Engineer: What surface does the binder cover on this target, a CSD domain-containing protein from unclassified Candidatus Omnitrophota? The binder is an antibody Fv, numbered sequentially along each chain.

Target: MQVGTISKIFHDGEYGKITTRNGQEAHFHKGCLWNTEFEELKEGQGVEFEIQPSYKGHLAFQIRLYIEEIGI

Starting design: VH: QVQLQESGPGLVKPSETLSLTCSVSGASINDYHWIWIRQPAGKGLEWIGRFYYFEIKNYNPSLRSRVTMSVDTSKNQFSLKLTSVTAADTAVYYCARVVYDKVVRGNYLYWGQGTLVTVSS VL: DIQMTQSPATLSASVGDRVSITCRASQSVRSYLAWYQQKPGKAPKLLIYKASTLASGVPSRFSGSGSGSEFTLTISSLQPDDFAIYYCQQLYDPSLTFGQGTKVEIK

Modelled complex:
């Protein structure tokens, strides 16, 4: 399980990109989402996810909205 | 409005492959996460697998080596295959979909009726 | 996988009793927890989702509470129709694990 930020959303194609904390980039489509819908996503939003390799780079899947639990 | 109906042979011989189909009406099979669950008589509910159309699949680790799930978009159906069955695979099998409530940001399963599959000589 | 543990396994109670069923997760599932009621020969029926949201058509004597890793289903005044098996399910992770069930029986 990794944490990252939604860096780009392509609304017409229902896909997007995530930047990990290490600066790596992963792509995703709406089927990779869990507990949220594509229409709710915003650029800059924190997410939890898994990564797998793909021939085009990295695919993020099991993507959930991540709200960092802050000490107040 | 969305309806799910399991169908299959009801009886399967040991060592053979169990095959089930879930027919979907009232929605496109491409729009949801689809689930198979089973329940042996007098026992609890066991998740088998989840997939989203074509690409992302998760299987229960205890069953993963024997399970395949697939979709037929032309018939709006999704299917389960379980290989090398034994009497322990006798159960009621349910198909389901994940429902998402945007207001509370919560989810739950919408269940089919279930179909009994018996593994017996 | 996230393990879900229900207690008790069997609960004997009388009509009118207040009963509670506990569900514990092996790790936080936040509030992504549903409760189902199941009667013999029937598919599970949704009671509660998102830990505490009552599903449409479910009597108000049912309530859910908890977050993180511990959850409770409460029936405030048990009715004859409530003798059934109850399951919790986490939906935080797509490997949708269930508790082992709690049978609520008369007496």
């Amino acid at each position: 399980m990794q944490v990252g930020t939604i860096s780009k959303i392509f609304h017409d194609g229902e896909y997007g990109k995530i930047t990990t904390r290490n600066g790596q980039e992963a792509h995703f489509h709406k089927g990779c989402l869990w507990n949220t819908e594509f229409e709710e996503l915003k650029e800059g939003q924190g997410v939890e996810f898994e990564i797998q390799p793909s021939y085009k780079g990295h695919l993020a899947f099991q993507i959930r909205l991540y709200i960092e639990e802050i000490g107040i | 409005q969305v309806q799910l109906q399991e169908s299959g042979p009801g009886l399967v011989k040991p060592s053979e492959t169990l095959s089930l189909t879930c027919s979907v009406s009232g929605a496109s099979i491409n729009d949801y996460h689809w689930i198979w669950i089973r329940q042996p008589a007098g026992k609890g509910l066991e998740w088998i697998g989840r997939f989203y159309y074509f690409e992302i699949k998760n299987y229960n680790p205890s069953l993963r080596s024997r399970v395949t799930m697939s979709v037929d978009t032309s018939k709006n159906q999704f299917s389960l295959k379980l290989t090398s069955v034994t009497a322990a695979d006798t159960a009621v099998y349910y198909c389901a979909r994940v429902v998402y409530d945007k207001v509370v940001r919560g989810n739950y399963l919408y269940w089919g009726q279930g179909t009994l599959v018996t593994v017996s000589s | 996988d996230i393990q879900m543990t229900q207690s008790p396994a069997t609960l004997s109670a009388s009509v009118g009793d207040r009963v509670s069923i506990t569900c514990r997760a092996s790790q936080s599932v936040r509030s992504y927890l549903a409760w189902y009621q199941q009667k013999p020969g029937k598919a599970p029926k949704l009671l509660i989702y998102k830990a505490s949201t009552l599903a449409s058509g479910v009597p108000s004597r049912f309530s859910g509470s908890g977050s993180g890793s511990e959850f409770t289903l409460t029936i405030s005044s048990l009715q004859p129709d409530d003798f059934a098996i109850y399951y919790c399910q986490q939906l935080y992770d797509p490997s949708l694990t269930f508790g082992q069930g709690t049978k609520v029986e008369i007496k």

Analyst: It covers a short helix and the following loop, from target Gly31 to Glu40, plus Glu48 and the stretch around Gln62 and Arg64. Binder residues are marked heavy or light, and the rest are the target's. Every structure and binding effect here is computed, not measured.

Engineer: The first round makes heavy Arg50His and Tyr52Lys in CDR-H2, where the old residues rest on target Trp34 and Gly31, respectively. What happens?

Analyst: Computed binding goes down. The new side chains keep those partners, but elsewhere salt bridges to Glu40 and Glu48 disappear. Lysine may cover the helix less well than a flat ring does.

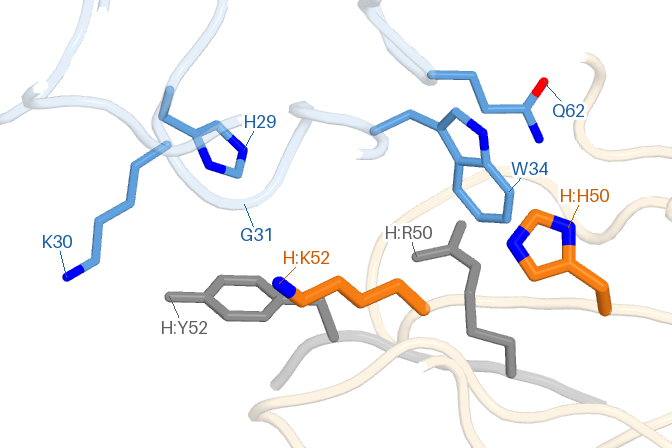
Heavy Arg50His and Tyr52Lys near Gly31 and Trp34, with old side chains gray, new ones orange and target residues blue. The close-ups each come from a single predicted structure, whose polar contacts are dashed; the text follows the consensus of the predictions, so the two can differ.

Engineer: Back at the start, what about heavy Tyr52Phe, over Gly31, with light Leu91Asn, whose backbone hydrogen-bonds to Trp34 and Asn35?

Analyst: A predicted gain, making this the incumbent. Heavy Phe52 reaches Lys30 as well as Gly31, and light Asn91 keeps the backbone bonds. Heavy Asn107 sits closer against Asn35, which may help, though light Asp93 loses its salt bridge to Arg64.

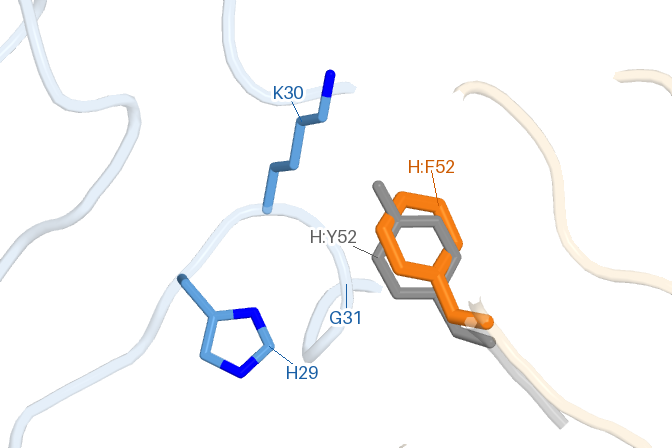
Heavy Tyr52Phe beside Lys30 and Gly31.

Engineer: Next come light Arg30Ala and Leu96Asn. The arginine pairs with Glu48 and bonds to the Leu65 backbone; the leucine lies against Trp34.

Analyst: Computed binding falls sharply. Light Ala30 has no lasting contact, while light Asn96 still meets Trp34. Losing the charge pair and putting an amide against the indole could both cost.

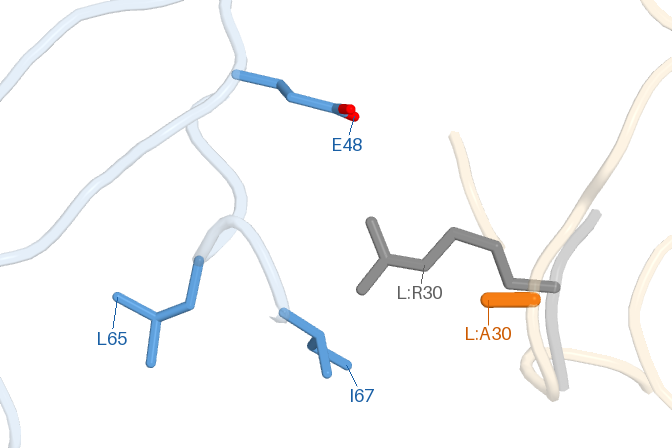
Light Arg30Ala near Glu48 and Leu65.

Engineer: And heavy Asn58Glu with Arg105Lys? The asparagine only grazes Gln62, and the arginine now rests on Leu65.

Analyst: This is a better predicted binder, and both changes carry forward. Heavy Glu58 lies against Phe61, and heavy Lys105 forms a salt bridge with Glu40. Each seems to find a more useful partner, though their shares can't be separated.

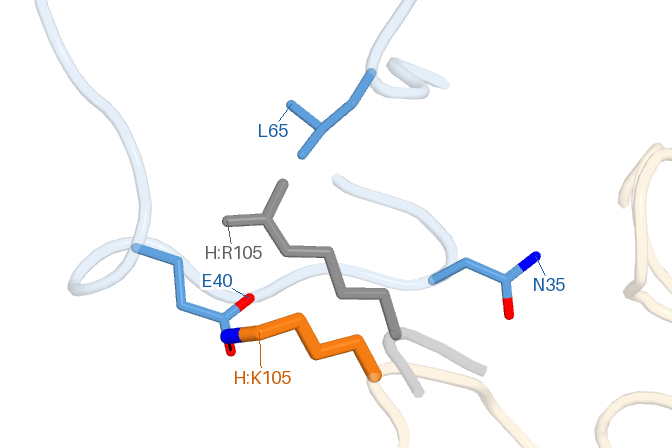
Heavy Arg105Lys with Glu40 and Leu65.

Engineer: Now heavy Arg50Tyr, at Trp34, and Phe52Tyr, which restores the original residue over Gly31.

Analyst: The pair is expected to enhance affinity and joins the incumbent. Heavy Tyr50 hydrogen-bonds to Gln62, and heavy Tyr52 covers His29 and Gly31. Heavy Phe54 gains His29 and heavy Glu55 a backbone bond to Gln52, suggesting that the whole loop seats better.

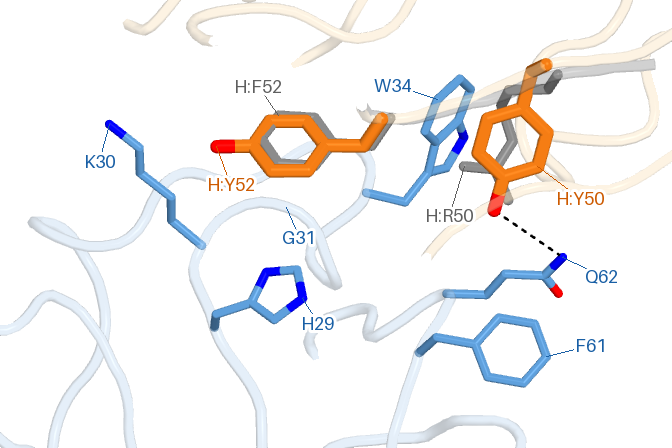
Heavy Arg50Tyr and Phe52Tyr near His29, Gly31 and Gln62.

Engineer: What of light Tyr92Ser and Asp93Ile? The tyrosine bonds to Glu48 and, through its backbone, to Arg64, which it also leans on. The aspartate barely reaches the target.

Analyst: Computed binding is about level, so the incumbent stays. Light Ser92 keeps only glancing contacts, while light Ile93 settles against Arg64. The new packing may offset what the tyrosine supplied.

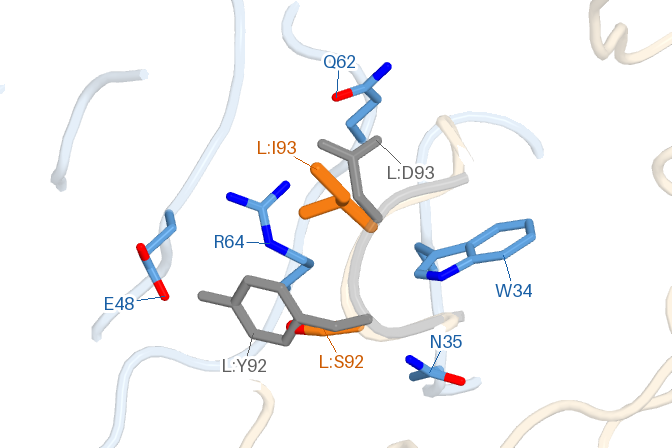
Light Tyr92Ser and Asp93Ile near Glu48 and Arg64.

Engineer: Suppose that aspartate changes by light Asp93Arg, alongside heavy Tyr100Arg. This CDR-H3 tyrosine covers Asn35, Thr36, Glu37 and Glu40, hydrogen-bonding to the last.

Analyst: A large predicted loss. Heavy Arg100 pairs with Glu37 and holds Asn35, but gives up Thr36 and Glu40. Light Arg93 puts positive charge beside Arg64. Repulsion and lost ring coverage probably outweigh the new salt bridge.

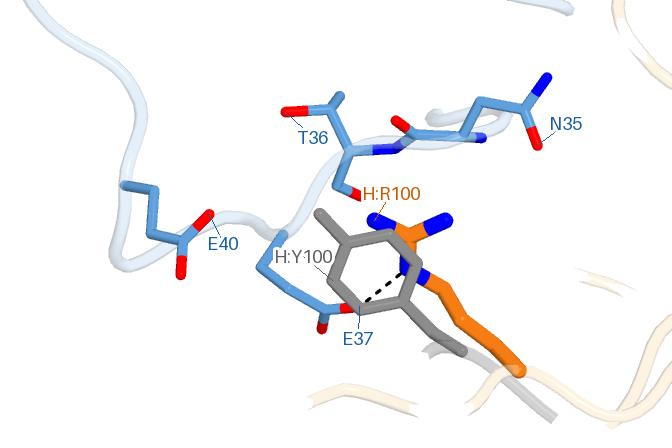
Heavy Tyr100Arg beside Asn35, Thr36, Glu37 and Glu40.

Engineer: How about heavy Ile56Thr and Asn107Thr? The isoleucine touches Phe61, and the asparagine grips Asn35 with both backbone and side chain.

Analyst: They are expected to reduce affinity. Heavy Thr56 leaves Phe61, and heavy Thr107 keeps a hydrogen bond to Asn35 but loses the backbone bond and packing. Threonine may be too short at either site.

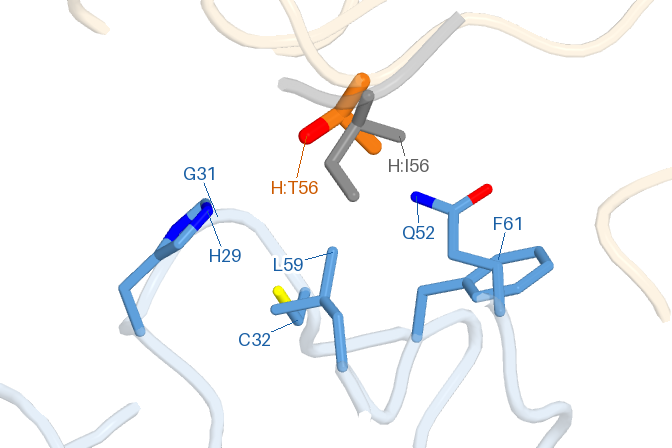
Heavy Ile56Thr near His29, Gly31 and Phe61.

Engineer: Take light Tyr92His and Leu96His, replacing the tyrosine at Glu48 and Arg64 and a leucine that now just brushes Trp34.

Analyst: That is a much poorer predicted binder. Light His92 loses the hydrogen bonds, and light His96 presses against Trp34. Since the tyrosine was replaced earlier without net cost, a polar ring at light 96 is suspect, although that earlier round may have involved compensation.

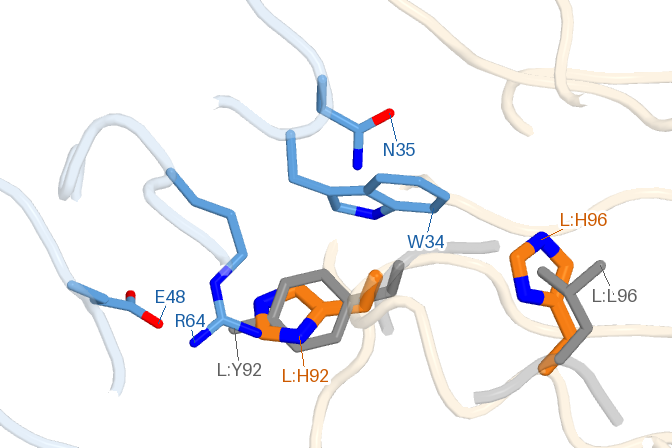
Light Tyr92His and Leu96His near Trp34, Glu48 and Arg64.

Engineer: What if heavy Tyr50Arg and Glu58Asn restore the starting residues where the incumbent meets Gln62 and Phe61?

Analyst: Computed binding goes down steeply. Heavy Arg50 returns to Trp34, and heavy Asn58 hardly reaches Gln62. Heavy Ile56 also leaves Phe61, so the pair appears to hold CDR-H2 against this part of the target.

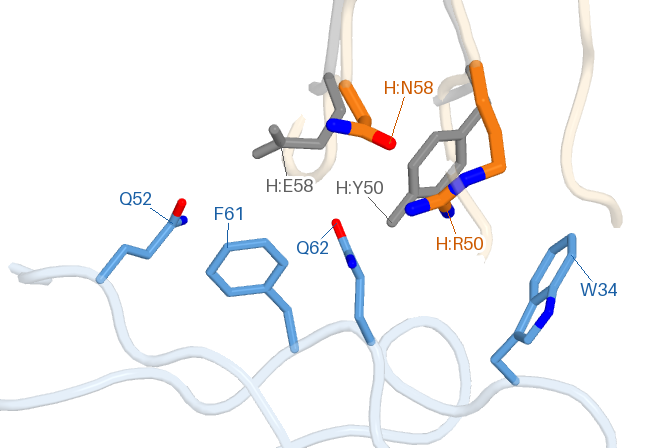
Heavy Tyr50Arg and Glu58Asn near Trp34, Phe61 and Gln62.

Engineer: Then heavy Lys105Gly and Asn107Asp, at the salt bridge to Glu40 and the grip on Asn35?

Analyst: The predicted loss is large. Heavy Gly105 cannot pair with Glu40, although heavy Asp107 still bonds to Asn35. Removing a positive charge and adding a negative one likely suits this acidic region badly.

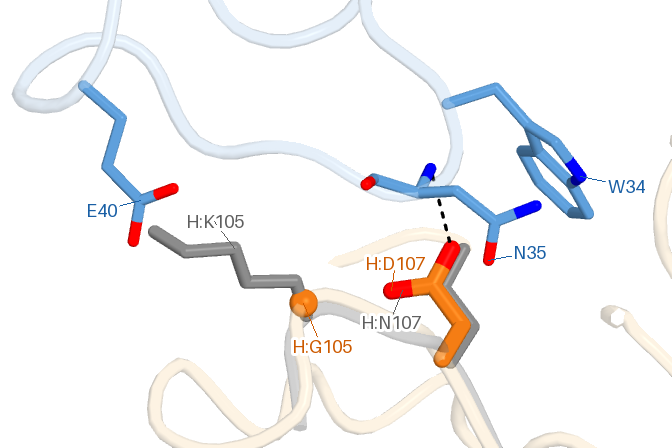
Heavy Lys105Gly and Asn107Asp near Asn35 and Glu40.

Engineer: Consider heavy Tyr50Ser and Tyr52Lys. One tyrosine bonds to Gln62, and the other covers His29 and Gly31.

Analyst: They are expected to reduce affinity greatly. Heavy Ser50 makes no stable contact, heavy Lys52 keeps only Gly31, and heavy His33 lets go of that glycine. The rings probably fill space that these replacements cannot.

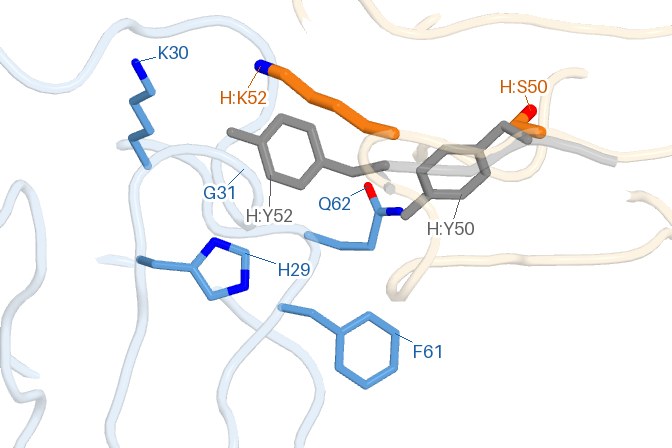
Heavy Tyr50Ser and Tyr52Lys near His29, Gly31 and Gln62.

Engineer: And heavy Tyr52Leu with Tyr100His, swapping the ring over His29 and Gly31 and the one spanning Asn35 to Glu40?

Analyst: A far poorer predicted binder results. Heavy Leu52 shifts to Trp34 and Gln62. Heavy His100 keeps the Glu40 bond and touches Thr36 and Glu37, but loses Asn35. Broad aromatic coverage may matter at both sites.

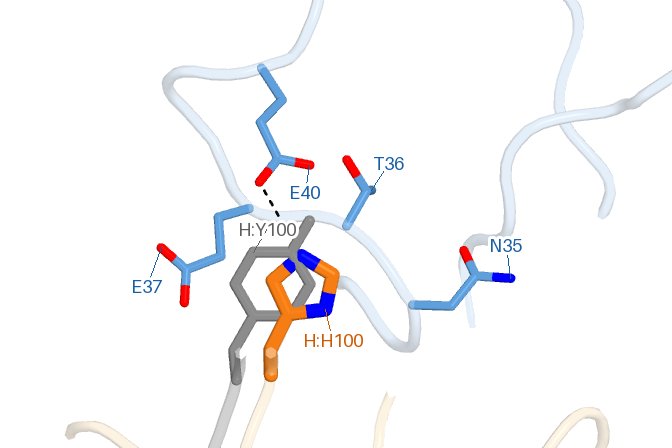
Heavy Tyr100His beside Asn35, Thr36, Glu37 and Glu40.

Engineer: What about heavy Tyr50His, at Gln62, with light Arg30Tyr, at Glu48 and the Leu65 backbone?

Analyst: Computed binding drops. Heavy His50 rests on Trp34, and light Tyr30 on Glu69. Neither recreates the old polar bonds, which plausibly explains the loss despite a regained salt bridge between light Asp93 and Arg64.

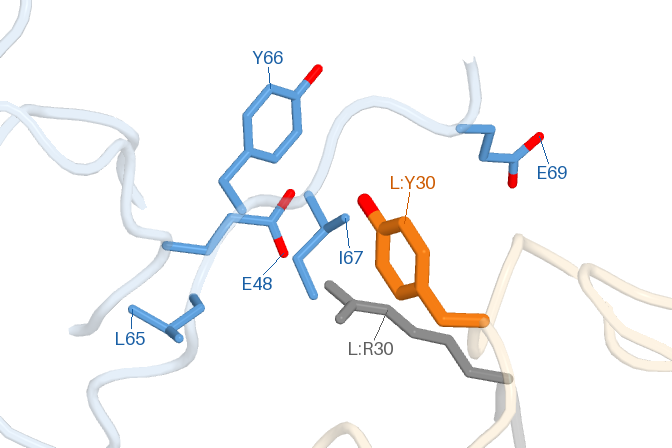
Light Arg30Tyr near Glu48, Leu65 and Glu69.

Engineer: Heavy Asn107Val and light Tyr32Trp both replace residues that lie against Asn35, the asparagine also hydrogen-bonding to it. How do they fare?

Analyst: They bring a large predicted loss. Both new residues touch Asn35, but heavy Val107 makes no hydrogen bonds to it. The target's amide may be left short of partners, and the tryptophan could crowd it.

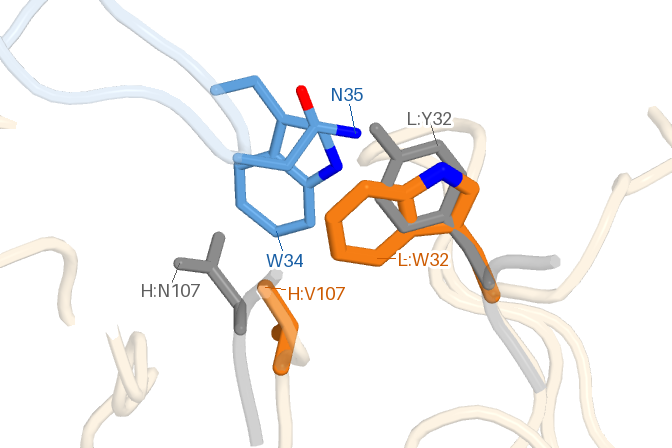
Heavy Asn107Val and light Tyr32Trp beside Trp34 and Asn35.

Engineer: Now heavy Val98Gln and light Leu96Asn. The valine sits against Trp34, which the leucine only skims.

Analyst: Computed binding goes down a long way. Each keeps a similar contact with Trp34, so those contacts alone don't explain it. The indole may prefer nonpolar neighbors, and contacts with His29, Gly31 and Asn35 also slip elsewhere.

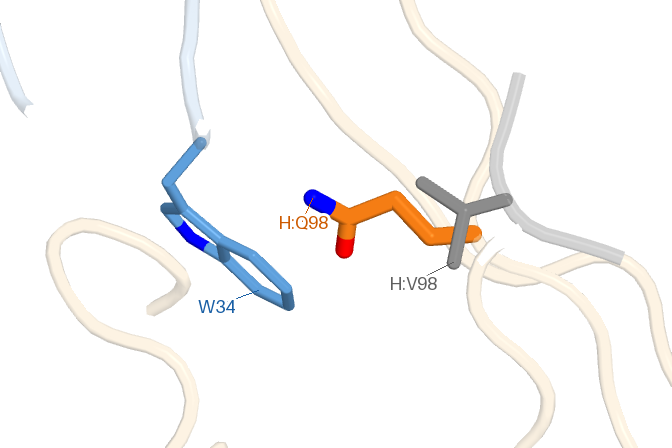
Heavy Val98Gln beside Trp34.

Engineer: What about light Asn91Phe and Pro94Tyr? The asparagine's backbone bonds to Trp34 and Asn35, while the proline nestles against Trp34 and Gln62.

Analyst: This is a much poorer predicted binder. Light Phe91 keeps the backbone bonds and adds packing on Trp34, but light Tyr94 retains only Gln62. Extra bulk or the loss of proline's rigidity may distort CDR-L3.

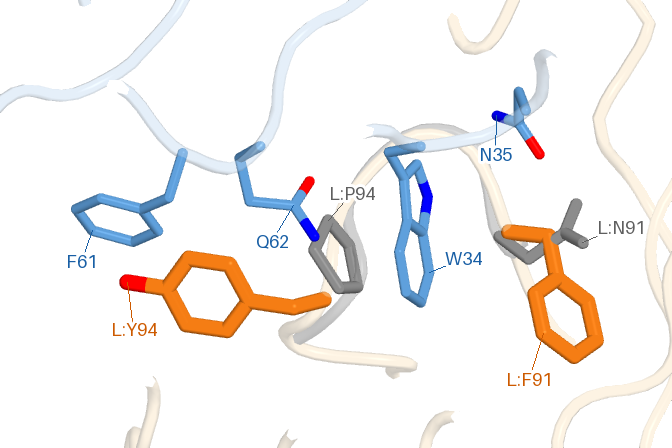
Light Asn91Phe and Pro94Tyr near Trp34, Asn35 and Gln62.

Engineer: Which design comes out best overall?

Analyst: The incumbent from round five, carrying heavy Arg50Tyr, Asn58Glu and Arg105Lys plus light Leu91Asn. It is a far better predicted binder than the start, with a confidently modelled interface.

Final design: VH: QVQLQESGPGLVKPSETLSLTCSVSGASINDYHWIWIRQPAGKGLEWIGYFYYFEIKEYNPSLRSRVTMSVDTSKNQFSLKLTSVTAADTAVYYCARVVYDKVVKGNYLYWGQGTLVTVSS VL: DIQMTQSPATLSASVGDRVSITCRASQSVRSYLAWYQQKPGKAPKLLIYKASTLASGVPSRFSGSGSGSEFTLTISSLQPDDFAIYYCQQNYDPSLTFGQGTKVEIK

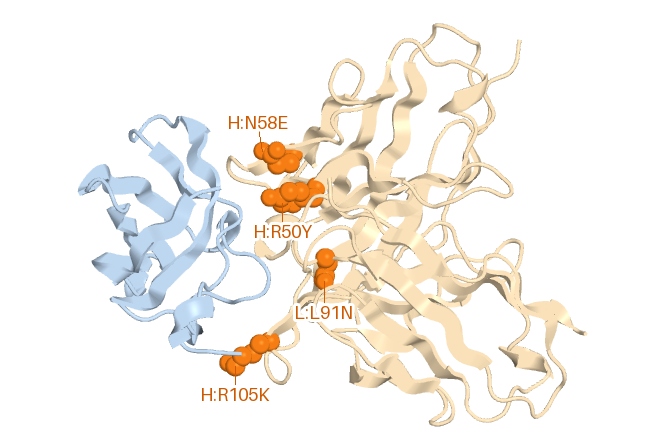
The final complex, with the target pale blue, the binder pale orange and side chains that differ from the start as orange spheres.

Engineer: So what does this target want from a binder?

Analyst: Changes came in pairs, so preferences at single positions are inferences. Around target Trp34, the predictions favor compact nonpolar residues: heavy Val98 and light Pro94 and Leu96. For Asn35 they favor hydrogen bonds from heavy Asn107 and the backbone of light Asn91. The acidic residues suit positive partners, heavy Lys105 for Glu40 and light Arg30 for Glu48, with heavy Tyr100 spread over the loop leading to Glu40. In CDR-H2, they favor heavy Tyr50 reaching Gln62, tyrosine or phenylalanine at heavy 52 over Gly31, and heavy Ile56 and Glu58 against Phe61.

Light 92 and 93 can tolerate some joint change. The predictions argue against polar replacements at heavy 98 and light 96, added bulk at light 91 and 94 together, positive charge beside target Arg64, and giving up the heavy-chain rings or the charge pairs.